# Minibinder variants against an FCP1 homology domain

The target is an FCP1 homology domain-containing protein from Burkholderiaceae.

Target sequence: MNVLFLDIDGVLHRGNSYVAGSRIASSAPGRIELFEYAHILDDLLSLYPSLNIVLSSDWAYRFGVDYTRSQLPSPSLRARVIGATYQGCEFDERLWPLLSRGAQVLDFVRRQAPVSWIAIDDRKDGFESCMEKLVLCQSECGLGDSAVVELLRSRLRQEFS

Starting binder sequence: REPDEIYLLDIYFDEDTGDYYFHVLLRYYDDDDDDIYEYRSGIVRLRYDEDTGKPYYELAFKI

Folding the sequences together gives this model.
């Protein structure tokens, strides 16, 4: 299987997200829409119909995979989601948030052995030994940064063609 | 559990709804040792009760 490890905050929308009960807000409600860049990702992935998504996000840890998948606005993105990095983590899942982001991803890679993979994230901690596998976003821009979009396009072609 | 300290980081005003949002850092001391603490990030929305007009705050935690 081929895998894209997908973060949400600072990738699919600018900045962090915040939860109160059942409501989730962006860092600037009314100005920043949650998932505002999901359509950009969906368009890029349209050339790779067999590419799977593994959620590498605190959203999935906090709310579970099923809920988090349901919040993605694109049906084709939802259909690609096969799980999340916290699931079956070799350590106690309660310790998953203490791992660096790279350690979370590499734990999944070790356990599931994807044929090819890349990650897109605004965190680089833990990726030091495999930075070429990471498409790094700036948290305040995410996929709204055309340079990041072009890098992702190039990495998708390189890894999944 | 209520935070032991609240620090204001920024204020955002939503012109469409008239709501103010306060970005805060919340500090929680360990139950047994005040020298041990952790931070959480949050956003606080100022709201007004439709019936009484009195202000109240809603706190949301960073995911």
């Amino acid at each position: 299987m081929n895998v894209l490890f997908l973060d949400i905050d600072g990738v699919l929308h600018r900045g962090n997200s915040y939860v109160a009960g059942s409501r989730i807000a962006s860092s600037a409600p009314g100005r920043i829409e949650l998932f505002e860049y999901a359509h950009i990702l969906d368009d890029l992935l349209s050339l790779y119909p067999s590419l799977n998504i593994v959620l590498s996000s605190d959203w999935a840890y906090r709310f579970g995979v099923d809920y988090t998948r349901s919040q993605l606005p694109s049906p084709s993105l939802r259909a690609r989601v096969i799980g999340a990095t916290y699931q079956g983590c070799e350590f106690d899942e309660r310790l998953w948030p203490l791992l660096s982001r790279g350690a979370q991803v590499l734990d999944f890679v070790r356990r599931q052995a994807p044929v090819s993979w890349i990650a897109i994230d605004d965190r680089k901690d833990g990726f030091e030994s495999c930075m070429e596998k990471l498409v790094l976003c700036q948290s305040e821009c995410g996929l709204g940064d055309s340079a990041v979009v072009e890098l992702l396009r190039s990495r998708l072609r390189q890894e999944f063609s | 559990r209520e935070p032991d300290e609240i620090y204001l980081l920024d204020i955002y005003f939503d012109e469409d709804t008239g709501d103010y949002y306060f970005h805060v850092l919340l500090r929680y001391y360990d139950d047994d040792d005040d020298d041990i603490y952790e931070y959480r990030s949050g956003i606080v929305r100022l709201r007004y009760d439709e019936d009484t007009g009195k202000p109240y705050y809603e706190l949301a935690f960073k995911i």

All structures and effects described here come from computation, and none was measured experimentally.

## 1. Positions 43 and 58

The binder changes from I to P at position 43 and from E to K at position 58, and predicted affinity is much lower. In the parent sequence, I43 rests against target Y18, and E58 forms a salt bridge with target R23. The variant cannot be placed reliably. Proline may disrupt the strand, while lysine would repel R23.

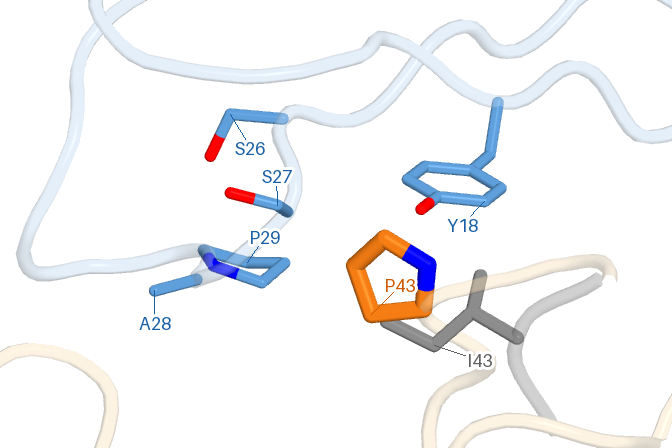
Binder change I43P, overlaid on the parent pose near target Y18 and S26 to P29, with the old side chain gray, the new one orange and target residues blue. In every panel, a dashed line is a polar contact in that particular model; the text follows the consensus of the predictions, so the two can differ.

## 2. Positions 12, 45 and 61

With Y to W at position 12, R to F at position 45 and F to Y at position 61, predicted affinity decreases. The parent's Y12 contacts target A28, P29 and R31, R45 lies near the similarly charged target R23, and F61 makes a backbone hydrogen bond with target V19. No dependable binding mode emerges, leaving the cause unresolved.

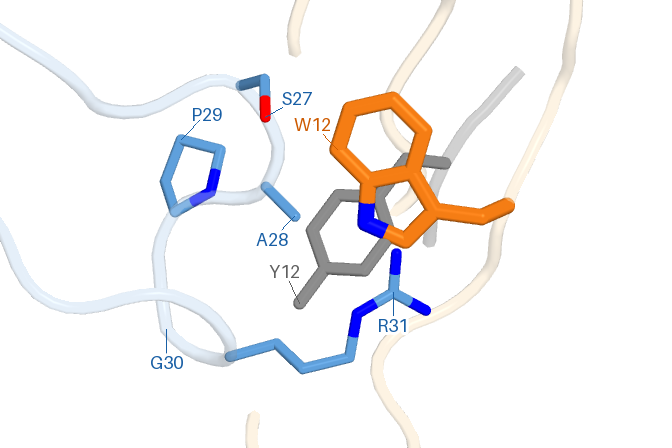
Binder change Y12W beside target S27 to R31.

## 3. Positions 12, 43 and 62

Changing Y to I at position 12, I to F at position 43 and K to R at position 62 makes the modelled interaction much weaker. Binder I43 and K62 both originally lean on target Y18, where larger side chains may fit poorly. Isoleucine also cannot reproduce Y12's hydrogen bond to the target P29 backbone. The variant's placement is uncertain.

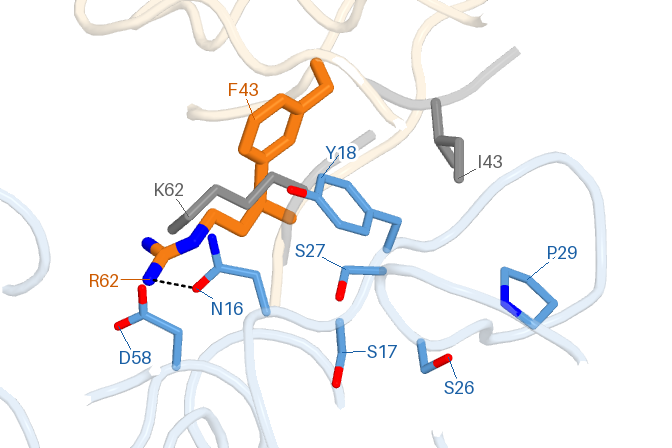
Binder changes K62R and I43F near target N16, Y18 and P29.

## 4. Positions 43, 58 and 61

The combination of I to S at position 43, E to T at position 58 and F to Y at position 61 is expected to hurt greatly. No convincing complex is found. Serine offers target Y18 little nonpolar surface, and threonine cannot form a salt bridge with target R23, so either could contribute.

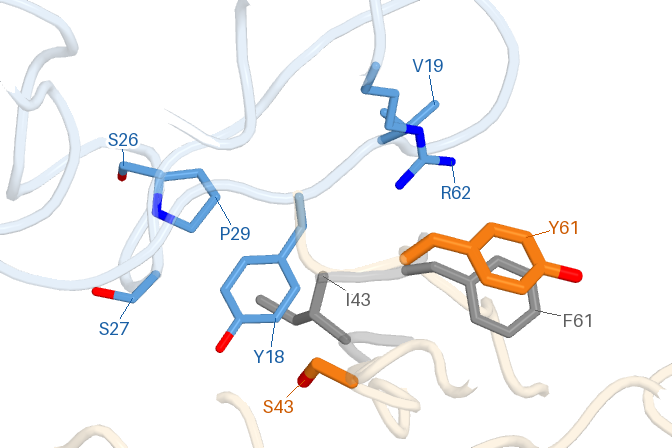
Binder changes F61Y and I43S near target Y18, V19 and R62.

## 5. Positions 58 and 60

After E to M at position 58 and A to R at position 60, predicted affinity decreases sharply. The parent's small A60 nestles against target Y18, V19 and A20. Arginine may crowd that spot, while methionine removes the charge paired with target R23. The model settles on no clear arrangement.

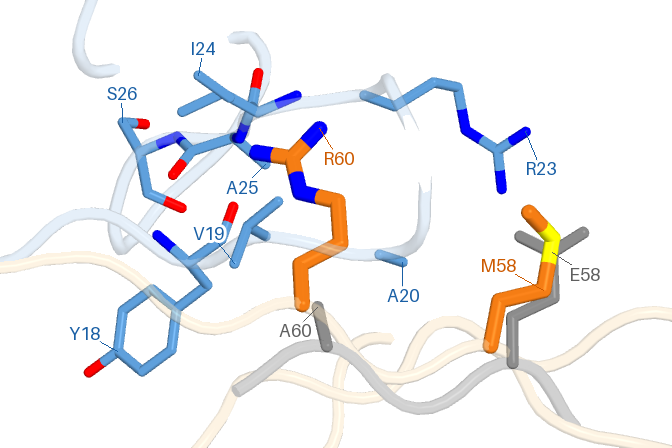
Binder changes A60R and E58M, overlaid on the parent pose near target Y18 to A20 and R23.

## 6. Positions 12, 26 and 33

With Y to W at position 12, L to N at position 26 and D to G at position 33, predicted affinity is much higher. None of the new residues holds a lasting target contact, but the binder shifts. Its E38 gains a salt bridge with target R62, R40 lies against that same arginine, and R45 hydrogen-bonds to the target S26 backbone. Binder Y21 leaves target P29, and H23 releases target Y18 and S27.

The benefit seems indirect and cannot be assigned to one change, especially as W12 also appeared in variant 2. This becomes the parent sequence.

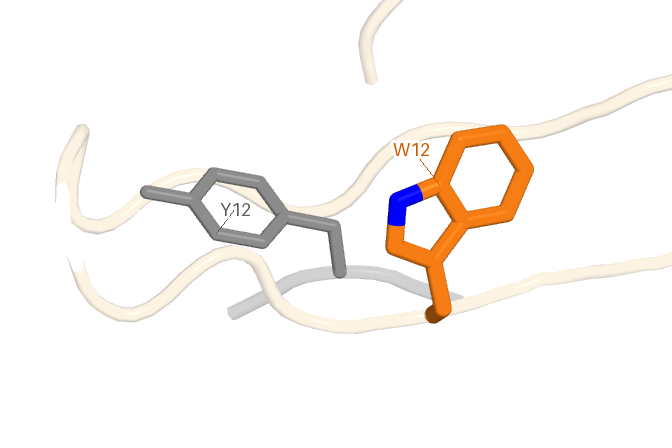
Binder change Y12W, with the old binder overlaid on the new pose and no target residue near enough to draw.

## 7. Positions 21 and 42

The modelled interaction gets far weaker with Y to W at position 21 and G to E at position 42. Both original residues only graze target Y18. Added bulk, or the new charge, may be hard to accommodate there, though no trustworthy complex is available to check this.

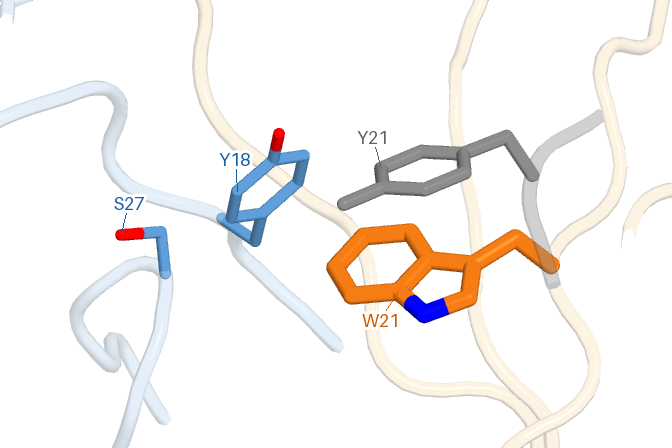
Binder change Y21W, overlaid on the parent pose near target Y18 and S27.

## 8. Positions 45, 60 and 63

Changing R to S at position 45, A to R at position 60 and I to L at position 63 lowers predicted affinity greatly. Binder S45 gives up hydrogen bonds to the target S26 and S27 backbone and contact with P29. Binder R60 merely skims target Y18 and its surroundings. Binder L63 keeps the backbone bond to target S17 and reaches R62, but loses Y18 and D58. Binder R47 also leaves target R23, suggesting a generally looser fit.

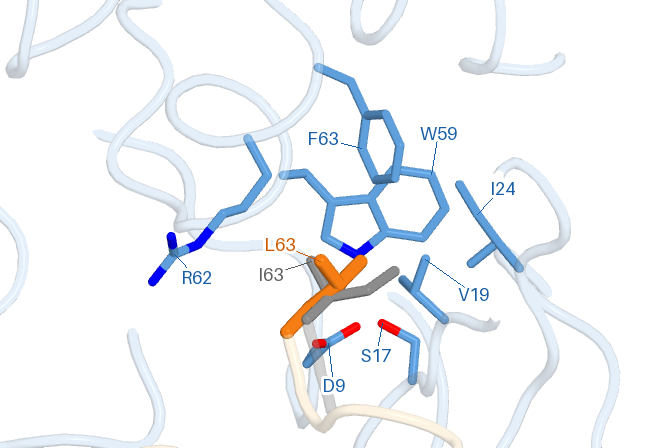
Binder change I63L among target S17, V19, W59, R62 and F63.

## 9. Positions 40 and 62

Predicted affinity is far lower with R to K at position 40 and K to Y at position 62. The variant has no well-defined placement. Lysine lacks the flat guanidinium group that may let binder R40 lie against target R62 despite their like charges. Tyrosine may suit target N16 and Y18 less than the flexible K62 does.

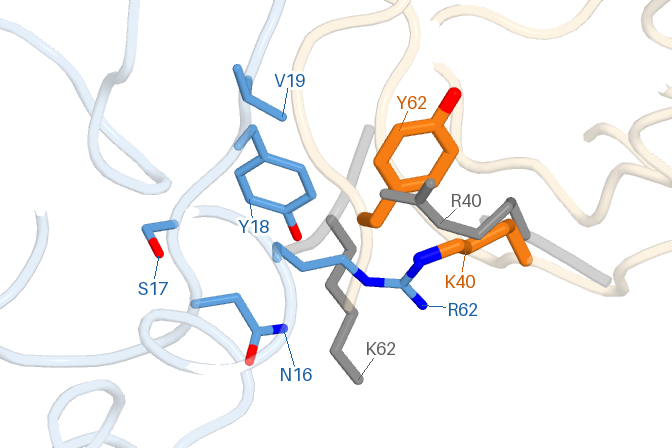
Binder changes K62Y and R40K, overlaid on the parent pose near target N16, Y18 and R62.

## 10. Positions 42, 45 and 58

Together, G to V at position 42, R to E at position 45 and E to P at position 58 are expected to hurt severely. Glutamate cannot donate R45's hydrogen bonds to the target backbone. Proline forfeits the salt bridge with target R23, and valine adds bulk near target Y18. Without a reliable complex, these remain possible explanations.

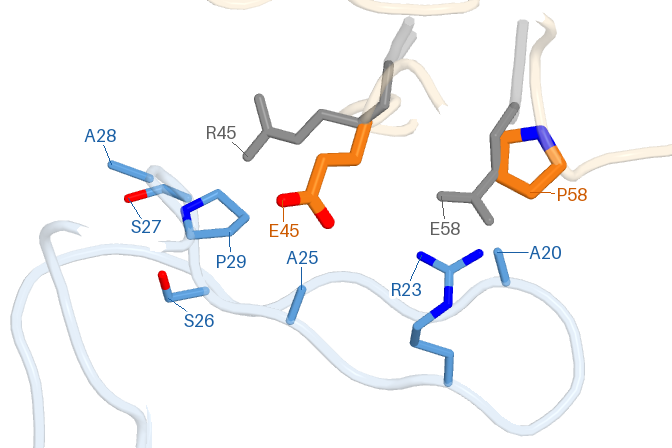
Binder changes R45E and E58P, overlaid on the parent pose near target R23, S26 and S27.

## 11. Positions 40 and 61

With R to D at position 40 and F to I at position 61, predicted affinity decreases greatly. Aspartate might seem a natural partner for target R62, but binder D40 makes no persistent contact, and E38 loses its salt bridge too. Binder R47 also leaves target R23. The survival of position 61's bond to target V19 and a new bond from the binder K62 backbone to target R62 apparently do not compensate.

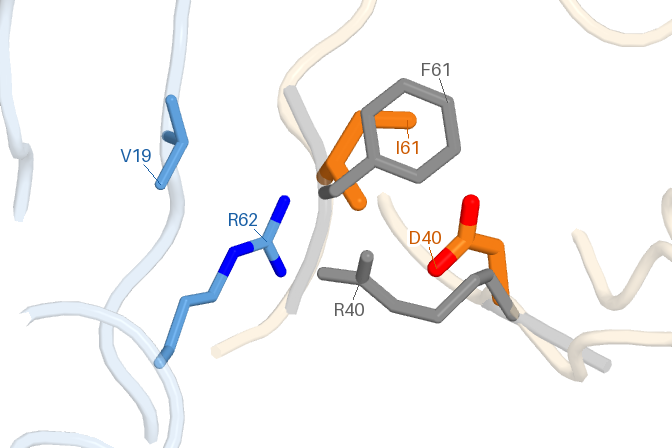
Binder changes F61I and R40D with target V19 and R62.

## 12. Positions 36 and 38

Changing I to L at position 36 and E to D at position 38 leaves the modelled interaction much weaker. A faint contact with target R94 and the salt bridge with target R62 both vanish. The binder shifts, and its A60 leaves target Y18. Aspartate keeps the charge but may be too short to reach R62.

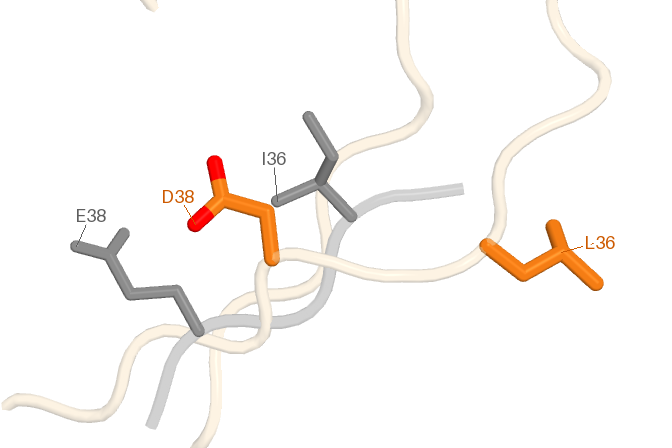
Binder changes E38D and I36L, with the old binder overlaid on the new pose and no target residue near enough to draw.

## 13. Positions 60 and 62

A to V at position 60 and K to R at position 62 bring a large decrease in predicted affinity. Both original residues contact target Y18, and both replacements are larger. Crowding is plausible, although the variant's position on the target is unresolved.

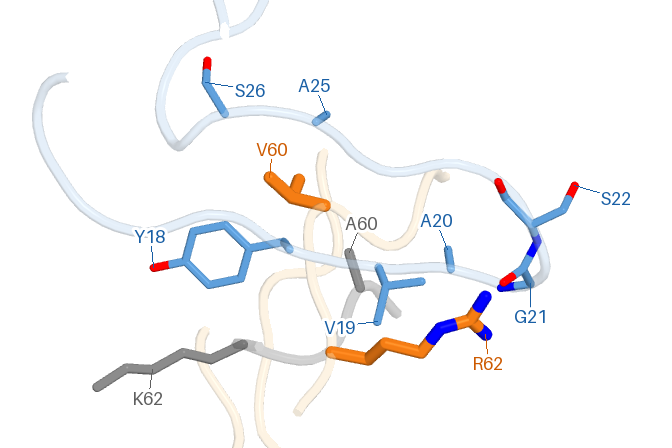
Binder changes K62R and A60V, overlaid on the parent pose near target Y18 to A20.

## 14. Positions 47, 62 and 63

With R to L at position 47, K to R at position 62 and I to F at position 63, predicted affinity is much lower. The parent's R47 lies against target R23, while I63 sits among target S17, Y18, V19, D58, W59 and F63. An aromatic ring may overfill that pocket, but no firm placement emerges, and the R62 substitution also featured in variants 3 and 13.

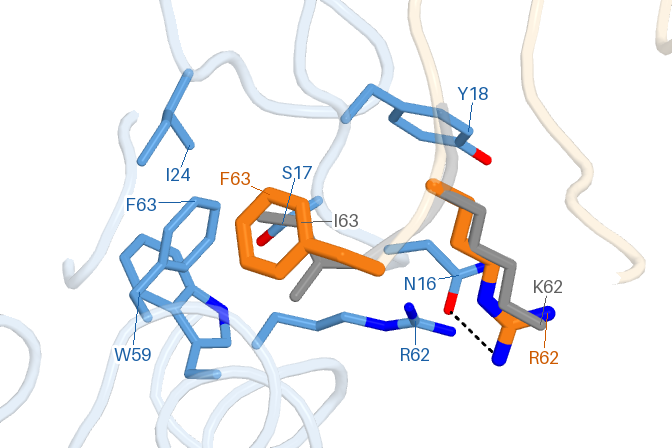
Binder changes I63F and K62R near target N16, Y18, W59 and F63.

## 15. Positions 23 and 45

Predicted affinity increases with H to L at position 23 and R to F at position 45. Binder position 23 has no stable target contact before or after. Binder F45 trades hydrogen bonds to the target backbone for contact with target A25 and P29, a nonpolar patch that plausibly suits a ring. F45 also appeared in variant 2, before the binder shifted, so context may matter, and L23 could contribute indirectly. Both changes enter the parent sequence.

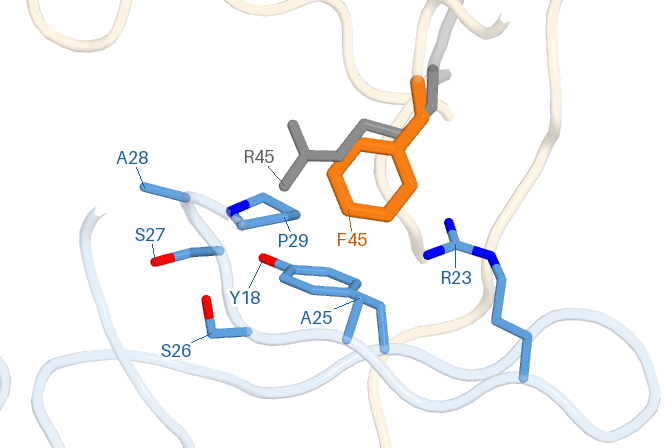
Binder change R45F near target A25, S26, S27 and P29.

## 16. Positions 19, 36 and 63

The modelled interaction gets weaker with D to L at position 19, I to Y at position 36 and I to M at position 63. Binder position 19 still only brushes target S27, and Y36 meets target R94 less closely than isoleucine did. Binder M63 reaches target I24 and R62 but loses Y18, while R40 parts from target R62. The new contacts seem not to offset the losses.

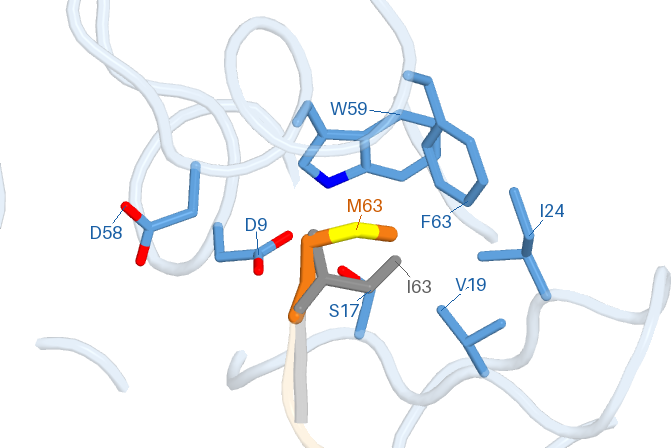
Binder change I63M among target S17, V19, I24, D58, W59 and F63.

## 17. Positions 21 and 61

With Y to V at position 21 and F to Y at position 61, predicted affinity is lower. Binder V21 loses a marginal contact with target Y18, while Y61 keeps the backbone bond to target V19. These small differences do not readily explain the result.

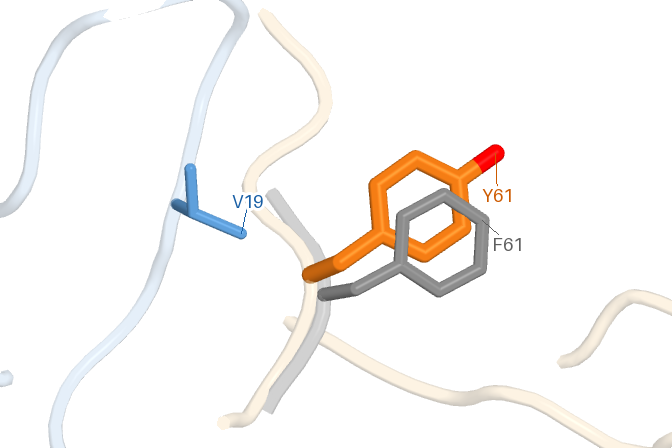
Binder change F61Y beside target V19.

## What the predictions favor

The best design is variant 15, which carries W12, L23, N26, G33 and F45. Its predicted affinity is much higher than that of the starting binder, and its interface is modelled with confidence.

Final binder sequence: REPDEIYLLDIWFDEDTGDYYFLVLNRYYDDDGDDIYEYRSGIVFLRYDEDTGKPYYELAFKI

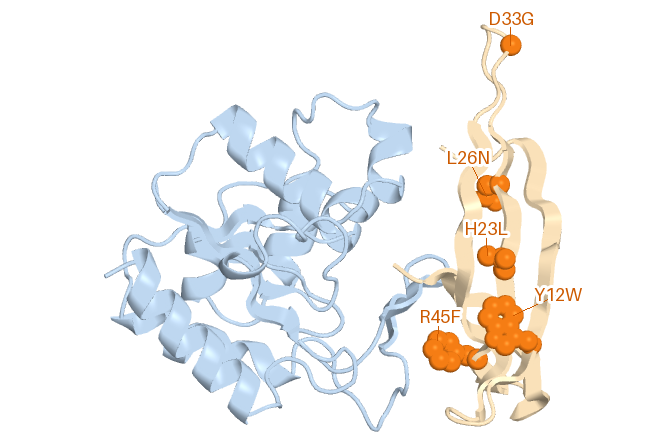
The final complex, with the target pale blue, the binder pale orange and side chains that differ from the start as orange spheres.

Because changes always came in groups, preferences at single positions are inferences. The predictions favor a binder whose end runs along the target's strand, with backbone hydrogen bonds from binder F61 to target V19 and from binder I63 to target S17. Branched, nonpolar I63 fills the pocket by target W59 and F63. Target Y18 is best served by the binder's small A60, aliphatic I43 and flexible K62.

Around this core, the models favor binder glutamates at 38 and 58, paired with target R62 and R23, and binder arginines at 40 and 47 lying against those same residues. Binder F45 covers target A25 and P29, and I36 meets target R94.

The predictions argue against proline in the contacting strands, extra bulk around target Y18, and shortening or removing either glutamate. They also discourage replacing binder F61 or I63, or making position 40 acidic simply because a target arginine is nearby.